# Antibody Edits on Primosomal Replication Protein N

The target is primosomal replication protein N from Betaproteobacteria, a protein that helps restart stalled DNA replication; the sequence used may be only one of its domains.

Target sequence: MLTGKLLELAALRYTPAGIPALNFRIVHHSQQVEAGSPRLVECEMPALALGQTALLLAGAKPGDALRLTGFLAAKSLKSRTPVLHVNEIEFLEGIDHGI

The binder is an antibody Fv, with a heavy chain (HC) and a light chain (LC). Residues are numbered sequentially along each chain.

Starting binder: VH: QVQLVQSGAEVKKPGSSVKVSCKASGGTSRFAFYGWVRQAPGQGLEWVGSVLQVYGETNYARKFQGRVTITADKSSNIAYMELTSLRFEDTAVYYCARSRLKVRPGEYPTLIIYFTVWGQGTTVTVSS VL: QSALTQPPSASGSPGQSVTISCTGTYNDVGGFDYASWYQQHAGKVPKLMIFEDSKRPSGVPDRFSGSKSGNTASLTVSGLQAEDEADYYCSSYDNNNKIMVFGGGTKLTVL

Structure prediction before any mutation:
Amino acid sequence: MLTGKLLELAALRYTPAGIPALNFRIVHHSQQVEAGSPRLVECEMPALALGQTALLLAGAKPGDALRLTGFLAAKSLKSRTPVLHVNEIEFLEGIDHGI
Amino acid sequence: QVQLVQSGAEVKKPGSSVKVSCKASGGTSRFAFYGWVRQAPGQGLEWVGSVLQVYGETNYARKFQGRVTITADKSSNIAYMELTSLRFEDTAVYYCARSRLKVRPGEYPTLIIYFTVWGQGTTVTVSS
Amino acid sequence: QSALTQPPSASGSPGQSVTISCTGTYNDVGGFDYASWYQQHAGKVPKLMIFEDSKRPSGVPDRFSGSKSGNTASLTVSGLQAEDEADYYCSSYDNNNKIMVFGGGTKLTVL
Repeated sequence: MLTGKLLELAALRYTPAGIPALNFRIVHHSQQVEAGSPRLVECEMPALALGQTALLLAGAKPGDALRLTGFLAAKSLKSRTPVLHVNEIEFLEGIDHGI
Repeated sequence: QVQLVQSGAEVKKPGSSVKVSCKASGGTSRFAFYGWVRQAPGQGLEWVGSVLQVYGETNYARKFQGRVTITADKSSNIAYMELTSLRFEDTAVYYCARSRLKVRPGEYPTLIIYFTVWGQGTTVTVSS
Repeated sequence: QSALTQPPSASGSPGQSVTISCTGTYNDVGGFDYASWYQQHAGKVPKLMIFEDSKRPSGVPDRFSGSKSGNTASLTVSGLQAEDEADYYCSSYDNNNKIMVFGGGTKLTVL
């Protein structure tokens, strides 16, 4: 599970099987405790949405807040760059307490 | 926190129309899902319809199809429900409610909708 | 046609546990998806008590618990208190028809 803000959103495309696909990037910021010490965390993650989720996400814009759940896979057989394959998307609001 | 404030009570004659507003404030998202739920005196909660703000996509309960129009104004964060050809049985409290949009992708994509925020309700009384 | 069936009433004495059932009747393998429960005191607006079958919003006491097995969702109120007397509605979003479905409601009486 990864929370962050939409950084980049590619154009909607379709796989050879006709499935909608959307590549995007998310930027994550948090404060974590590591070995008893606080740490500020920032990272970027390339991600992929397929199907109806891709169609819905196509209306998003940079800065939109998201919570993503999915799995990591290599970008290609030749590239080990991880891509987050999204199983679940939640579109977050600016103030979100209790849920 | 998101808060929903609805327009005031209305007294209407049969055959007329009513338009209820619902203004969202605090932490709003472009992917807000607004629902309209009514409750007649002494009765349970009844679904009227919805709008997904970002796309303006609406879906109405079959009972209200042709008589209801639900809209959302992205720039003002106000959702509206208009019900026409009012009947005595339309007398009820009308609630707007708001959900974040959550999607579980798969072979059969599933929207997960639950209303975390409710407006205070708008009493609509239809009487001659 | 989607429907959620609840008993019209339930009761218990203070300190007891009460379980309210909610059974889906629409033609889906596995029944309805992701139950929610709303509490409504007389004259008040509904309040979300349980979402996604068993999750509790912040501020909802842990004596409120939810579960779902097959086509039936359950709300359990343990350690029953006088203020728990209210109407309880189950709900689920019907993705096939793109409508929210509410159960008929259960009036919980604390004896």

The target site combines a greasy patch around Leu56 and Phe91, a nearby turn at Gly59 and Ala60, and an acidic face with Glu88, Glu90 and Glu93. Backbone along the strand from Asn87 to Phe91 is also open to pairing. At the start, the heavy chain supplies the main contacts, through all three of its CDR loops.

Structures and binding effects alike are a prediction model's reasonable guesses; nothing here is measured.

Each step changes the reference, meaning the best design so far. An edit is carried forward only if it is predicted to improve on that reference.

## 1. HC p.Phe31Leu

Q: HC Phe31, in CDR-H1, rests against target Leu56, Gly59, Ala60 and Phe91. Would you expect p.Phe31Leu to loosen this binder's predicted hold on the target?

A: Yes, the predicted hold loosens, and the reference stays. The model gives no reliable placement for Leu31, so its contacts can't be read. A likely reason is that leucine lacks the broad aromatic ring that covers this patch.

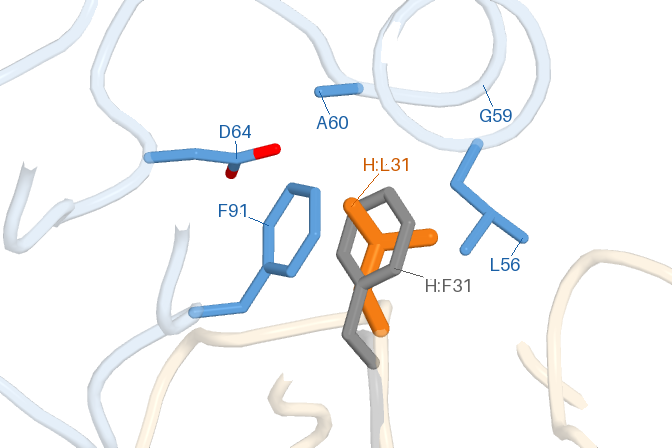
Close-up of HC p.Phe31Leu with target Leu56, Gly59, Ala60, Asp64 and Phe91: old side chain gray, new one orange, target residues blue. Each close-up shows one of several predicted models, with close polar atoms joined by dashes; only those that persist from model to model count as bonds in the text.

## 2. HC p.Arg104Asn

Q: HC Arg104, in CDR-H3, forms a salt bridge with target Glu88. Does the p.Arg104Asn variant show enhanced predicted affinity over the reference?

A: No, predicted affinity is diminished, and the reference stays. Asn104 has no dependable modelled position. Asparagine is shorter and uncharged, so it probably can't replace the arginine's contact with Glu88.

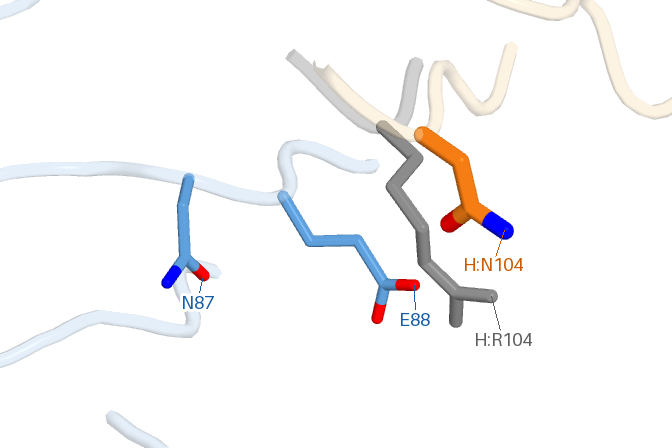
Close-up of HC p.Arg104Asn with target Asn87 and Glu88.

## 3. HC p.Leu101Ala

Q: HC Leu101, in CDR-H3, nestles against target Leu56 and Phe91, while its backbone pairs with that of Phe91. If we swap in p.Leu101Ala, is the binder predicted to hold the target any differently?

A: Yes, it loses a large part of its predicted hold, and the reference stays. The placement of Ala101 is uncertain. Alanine's small side chain probably leaves much of the greasy contact unfilled.

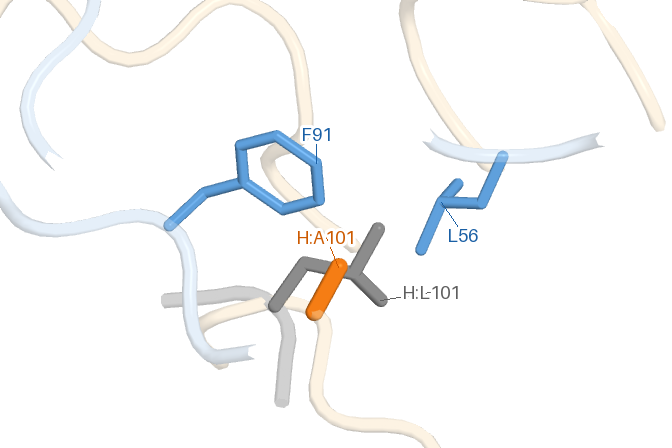
Close-up of HC p.Leu101Ala with target Leu56 and Phe91.

## 4. HC p.Arg98Lys

Q: HC Arg98, in CDR-H3, forms a salt bridge with target Glu93. In which direction does p.Arg98Lys push predicted binding?

A: Nowhere clear; it stays about level, and the reference is kept. Lys98 makes the same modelled salt bridge with Glu93. Both side chains are long and positively charged, which likely explains the tie.

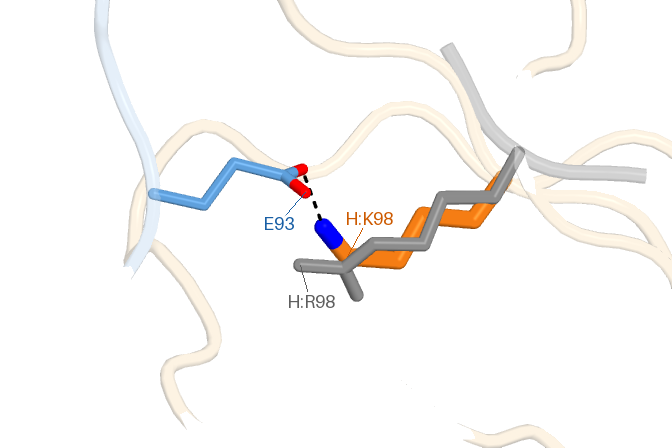
Close-up of HC p.Arg98Lys with target Glu93.

## 5. HC p.Tyr108Pro

Q: HC Tyr108, in CDR-H3, has no lasting contact with the target. Would p.Tyr108Pro leave the binder predicted to bind any differently from the reference?

A: Yes, more strongly, and the edited design becomes the new reference. Pro108 doesn't touch the target in a lasting way either, so direct contacts don't explain the gain. Proline is rigid and may steady the loop, but that is only a possibility.

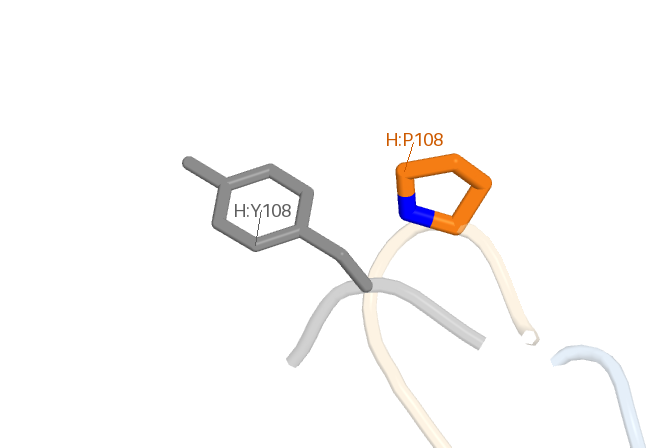
Close-up of HC p.Tyr108Pro, with no target residue near enough to be drawn.

## 6. HC p.Pro109Ser

Q: HC Pro109, next along CDR-H3, sits against target Gln52. Does p.Pro109Ser help or hurt predicted binding?

A: Neither; the prediction is about the same, and the reference stays. Ser109 still rests against Gln52. Exchanging one small side chain for another seems to change little here.

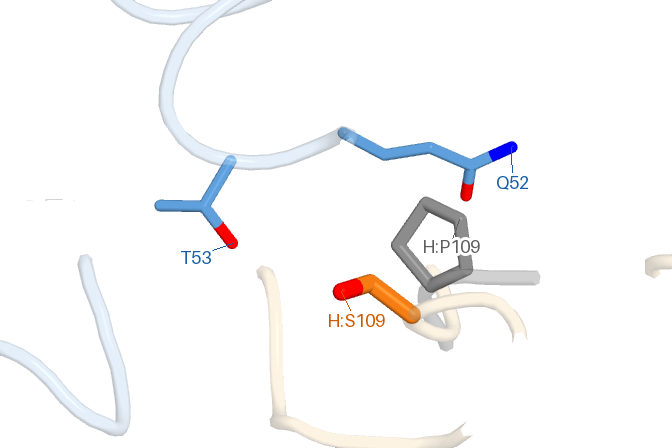
Close-up of HC p.Pro109Ser with target Gln52 and Thr53.

## 7. HC p.Pro109Leu

Q: The reference still has HC Pro109, touching target Gln52. Would you expect p.Pro109Leu to loosen the binder's predicted hold?

A: No, it tightens the predicted hold by a large margin, and Leu109 joins the reference. The new side chain touches Gln52, Thr53 and Leu56, and HC Arg100 gains a salt bridge with target Glu93. The likely reason is leucine's greater greasy surface, which serine also lacks.

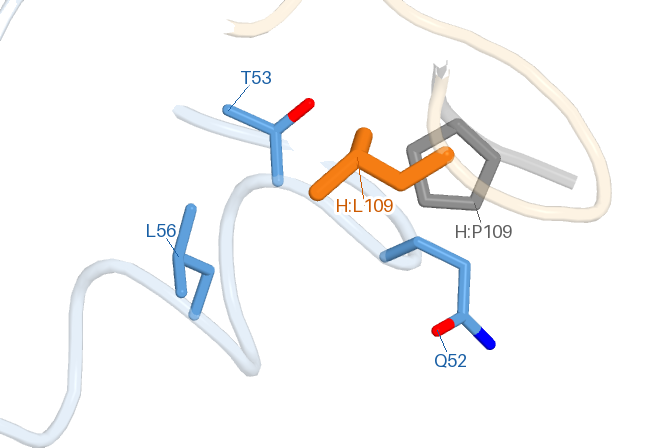
Close-up of HC p.Pro109Leu with target Gln52, Thr53 and Leu56.

## 8. HC p.Arg30Asn

Q: HC Arg30, in CDR-H1, lies against target Lys61 and forms a salt bridge with target Asp64. Does the p.Arg30Asn variant show enhanced predicted affinity over the reference?

A: No, it is comparable, and the reference stays. Asn30 only grazes Lys61. Elsewhere, HC Thr28 loses its backbone pairing with target Gly94, and HC Arg100 loses its contacts with Glu90 and Glu93. In their place, HC Arg100, LC Phe51 and LC Pro57 come up against target Ile99. The losses and gains may roughly cancel.

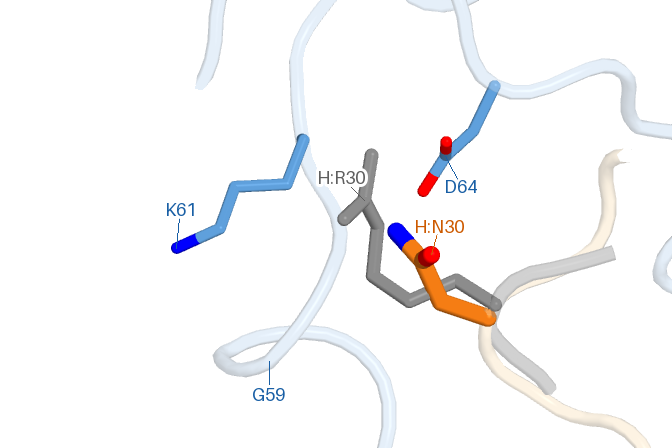
Close-up of HC p.Arg30Asn with target Gly59, Lys61 and Asp64.

## 9. HC p.Leu101Tyr

Q: HC Leu101 still fills the space beside target Leu56 and Phe91 and pairs backbone to backbone with Phe91. If we swap in p.Leu101Tyr, is the binder predicted to hold on any differently?

A: Yes, it loses much of its predicted hold, and the reference stays. Tyr101 keeps all those contacts, but HC Arg30 now lies near the like-charged target Lys61. The Thr28 pairing with Gly94 and the Arg100 salt bridge with Glu93 disappear. Tyrosine's extra bulk is a plausible cause of this wider disturbance.

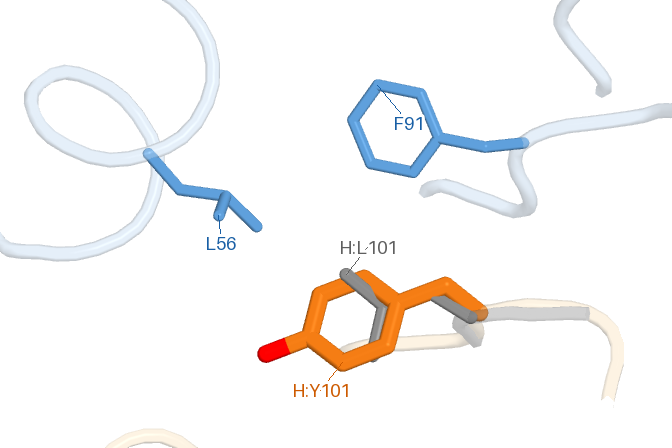
Close-up of HC p.Leu101Tyr with target Leu56 and Phe91.

## 10. HC p.Tyr55Ser

Q: HC Tyr55, in CDR-H2, lies against target Leu56 and Gly59, and its side chain hydrogen-bonds to the backbone of Leu55, Leu56 and Gly59. In which direction does p.Tyr55Ser push predicted binding?

A: Downward, and the reference stays. Ser55 keeps no lasting target contact. HC Gly27 and Ser29 gain hydrogen bonds to Gly94 and Glu93, but Thr28 loses its pairing with Gly94 and Arg100 loses contacts with Glu90 and Glu93. Serine is probably too small to replace the tyrosine.

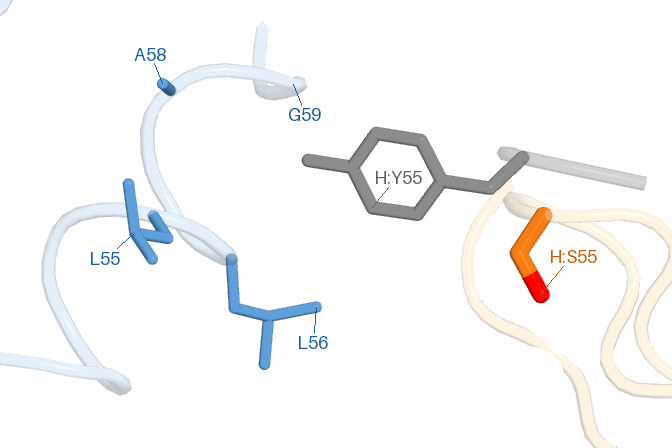
Close-up of HC p.Tyr55Ser with target Leu55, Leu56, Ala58 and Gly59.

## 11. HC p.Phe31Leu, on the current reference

Q: HC Phe31 touches the same four target residues as before: Leu56, Gly59, Ala60 and Phe91. Would p.Phe31Leu leave this newer design predicted to bind any differently from the reference?

A: Yes, far more weakly, and the reference stays. Leu31 now touches only Phe91. HC Tyr55 loses its contacts with Gly59, Thr28 loses its pairing with Gly94, and Arg30 sits near like-charged Lys61. A new salt bridge from HC Lys102 to Glu90 doesn't make up for this in the prediction. Again, the missing aromatic surface is the likely reason.

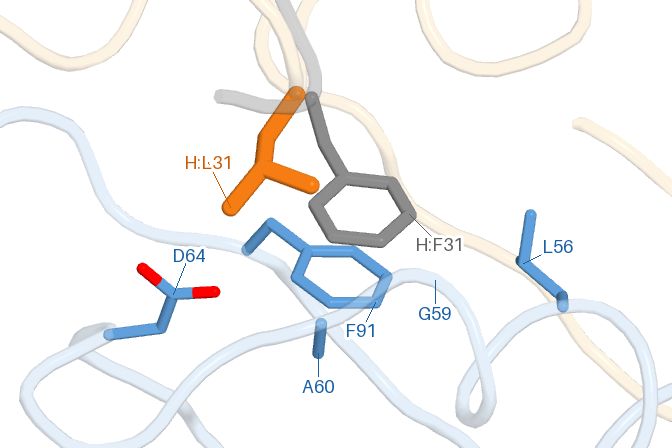
Close-up of HC p.Phe31Leu on the current reference, with target Leu56, Gly59, Ala60, Asp64 and Phe91.

## 12. HC p.Pro105Ala

Q: HC Pro105, in CDR-H3, rests against target Asn87. Does p.Pro105Ala help or hurt predicted binding?

A: It helps, and the edited design becomes the new reference. Ala105 keeps the contact and adds backbone-to-backbone pairing with Asn87. HC Glu107 also gains contact with Gln52, including a hydrogen bond to its backbone. Proline's backbone is less able to hydrogen-bond than alanine's, which probably accounts for the new pairing.

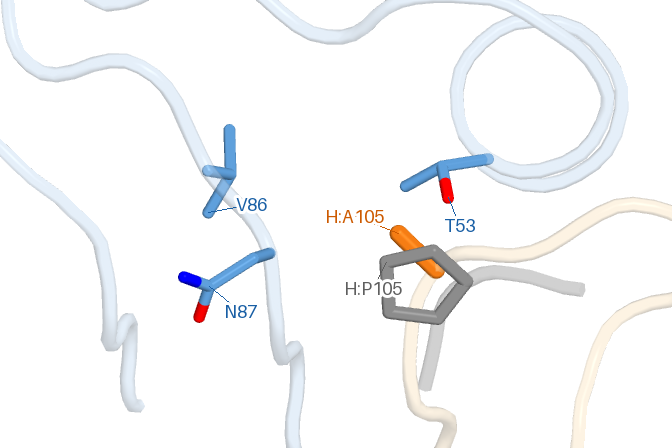
Close-up of HC p.Pro105Ala with target Thr53, Val86 and Asn87.

## 13. HC p.Arg30Ser

Q: HC Arg30 again touches target Lys61 and forms a salt bridge with Asp64. Would you expect p.Arg30Ser to loosen the predicted hold?

A: No, the predicted hold is about unchanged, and the reference stays. Ser30 makes only slight contact with Lys61 and Asp64. As with asparagine, losing the salt bridge costs little, perhaps because the arginine also sits beside a positively charged lysine.

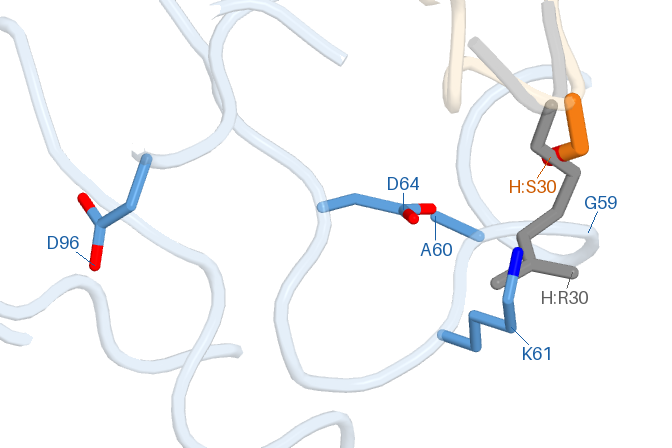
Close-up of HC p.Arg30Ser with target Gly59, Ala60, Lys61, Asp64 and Asp96.

## 14. HC p.Arg104Met

Q: HC Arg104 now lies along target Glu88 as well as forming a salt bridge with it. Does the p.Arg104Met variant show enhanced predicted affinity over the reference?

A: No, it is comparable, and the reference stays. Met104 still touches Glu88 but loses the salt bridge, and HC Lys102 loses its contacts with Glu88 too. HC Val103 gains contact with Ile89. Methionine is longer than the asparagine tried earlier, so reach may matter more than charge here.

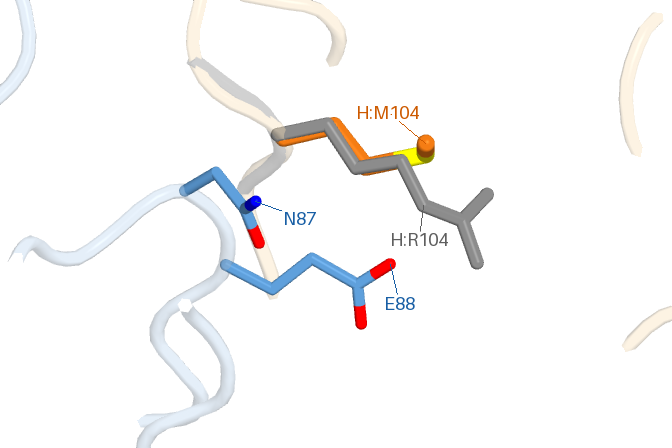
Close-up of HC p.Arg104Met with target Asn87 and Glu88.

## 15. HC p.Val103His

Q: HC Val103, in CDR-H3, touches target Leu56 and pairs backbone to backbone with Ile89. If we swap in p.Val103His, is the binder predicted to hold on any differently?

A: Yes, it loses much of its predicted hold, and the reference stays. His103 keeps those contacts and adds a hydrogen bond to Thr53, yet HC Leu109 loses touch with Thr53 and HC Tyr114 loses its hydrogen bond to Glu90. Histidine's larger, more polar ring probably suits this greasy spot poorly.

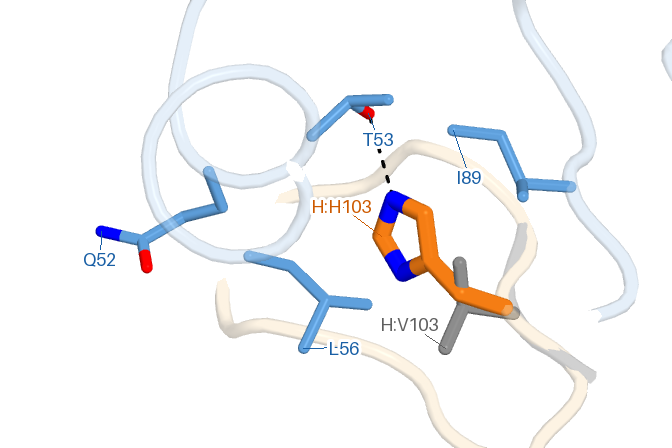
Close-up of HC p.Val103His with target Gln52, Thr53, Leu56 and Ile89.

## The best design overall

The best design is the reference set at step 12, which carries HC p.Tyr108Pro, p.Pro109Leu and p.Pro105Ala. It is predicted to bind far better than the starting binder.

Best binder: VH: QVQLVQSGAEVKKPGSSVKVSCKASGGTSRFAFYGWVRQAPGQGLEWVGSVLQVYGETNYARKFQGRVTITADKSSNIAYMELTSLRFEDTAVYYCARSRLKVRAGEPLTLIIYFTVWGQGTTVTVSS VL: QSALTQPPSASGSPGQSVTISCTGTYNDVGGFDYASWYQQHAGKVPKLMIFEDSKRPSGVPDRFSGSKSGNTASLTVSGLQAEDEADYYCSSYDNNNKIMVFGGGTKLTVL

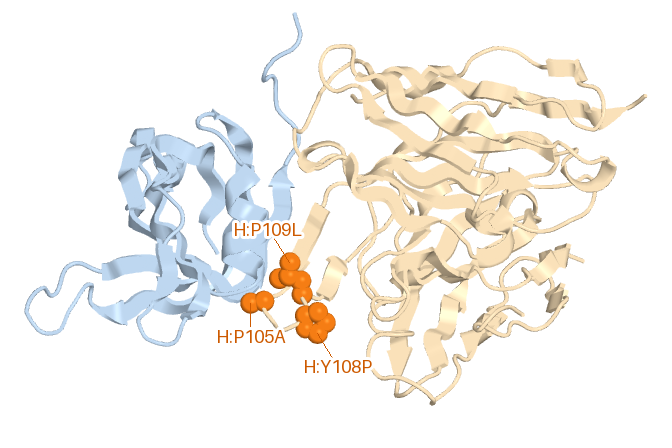
The whole final complex, target pale blue and binder pale orange, with the side chains that differ from the start as orange spheres.

## What this target wants from a binder

The predictions favor a snug, greasy centre around target Leu56 and Phe91. HC position 31 wants an aromatic ring, since leucine falls short twice. Position 101 wants leucine: alanine and tyrosine both cost a great deal. Position 103 favors valine over histidine, and position 109 favors leucine over proline or serine. At position 55, tyrosine serves the Gly59 turn better than serine.

Around the acidic face, position 98 accepts either arginine or lysine opposite Glu93. Position 104 seems to need a long side chain beside Glu88, with or without charge, though its two replacements were tried on different references. Position 30 is tolerant, so its salt bridge appears to add little.

Along the strand edge, alanine at position 105 is favored over proline, probably for its backbone pairing with Asn87. Proline at 108 is also favored, for reasons the contacts don't show.

The predictions advise against shrinking the central side chains, crowding position 101, or placing a polar ring at 103. HC Arg100, Lys102 and Glu107 also touch the target, but no edit tests them directly, so their importance remains open.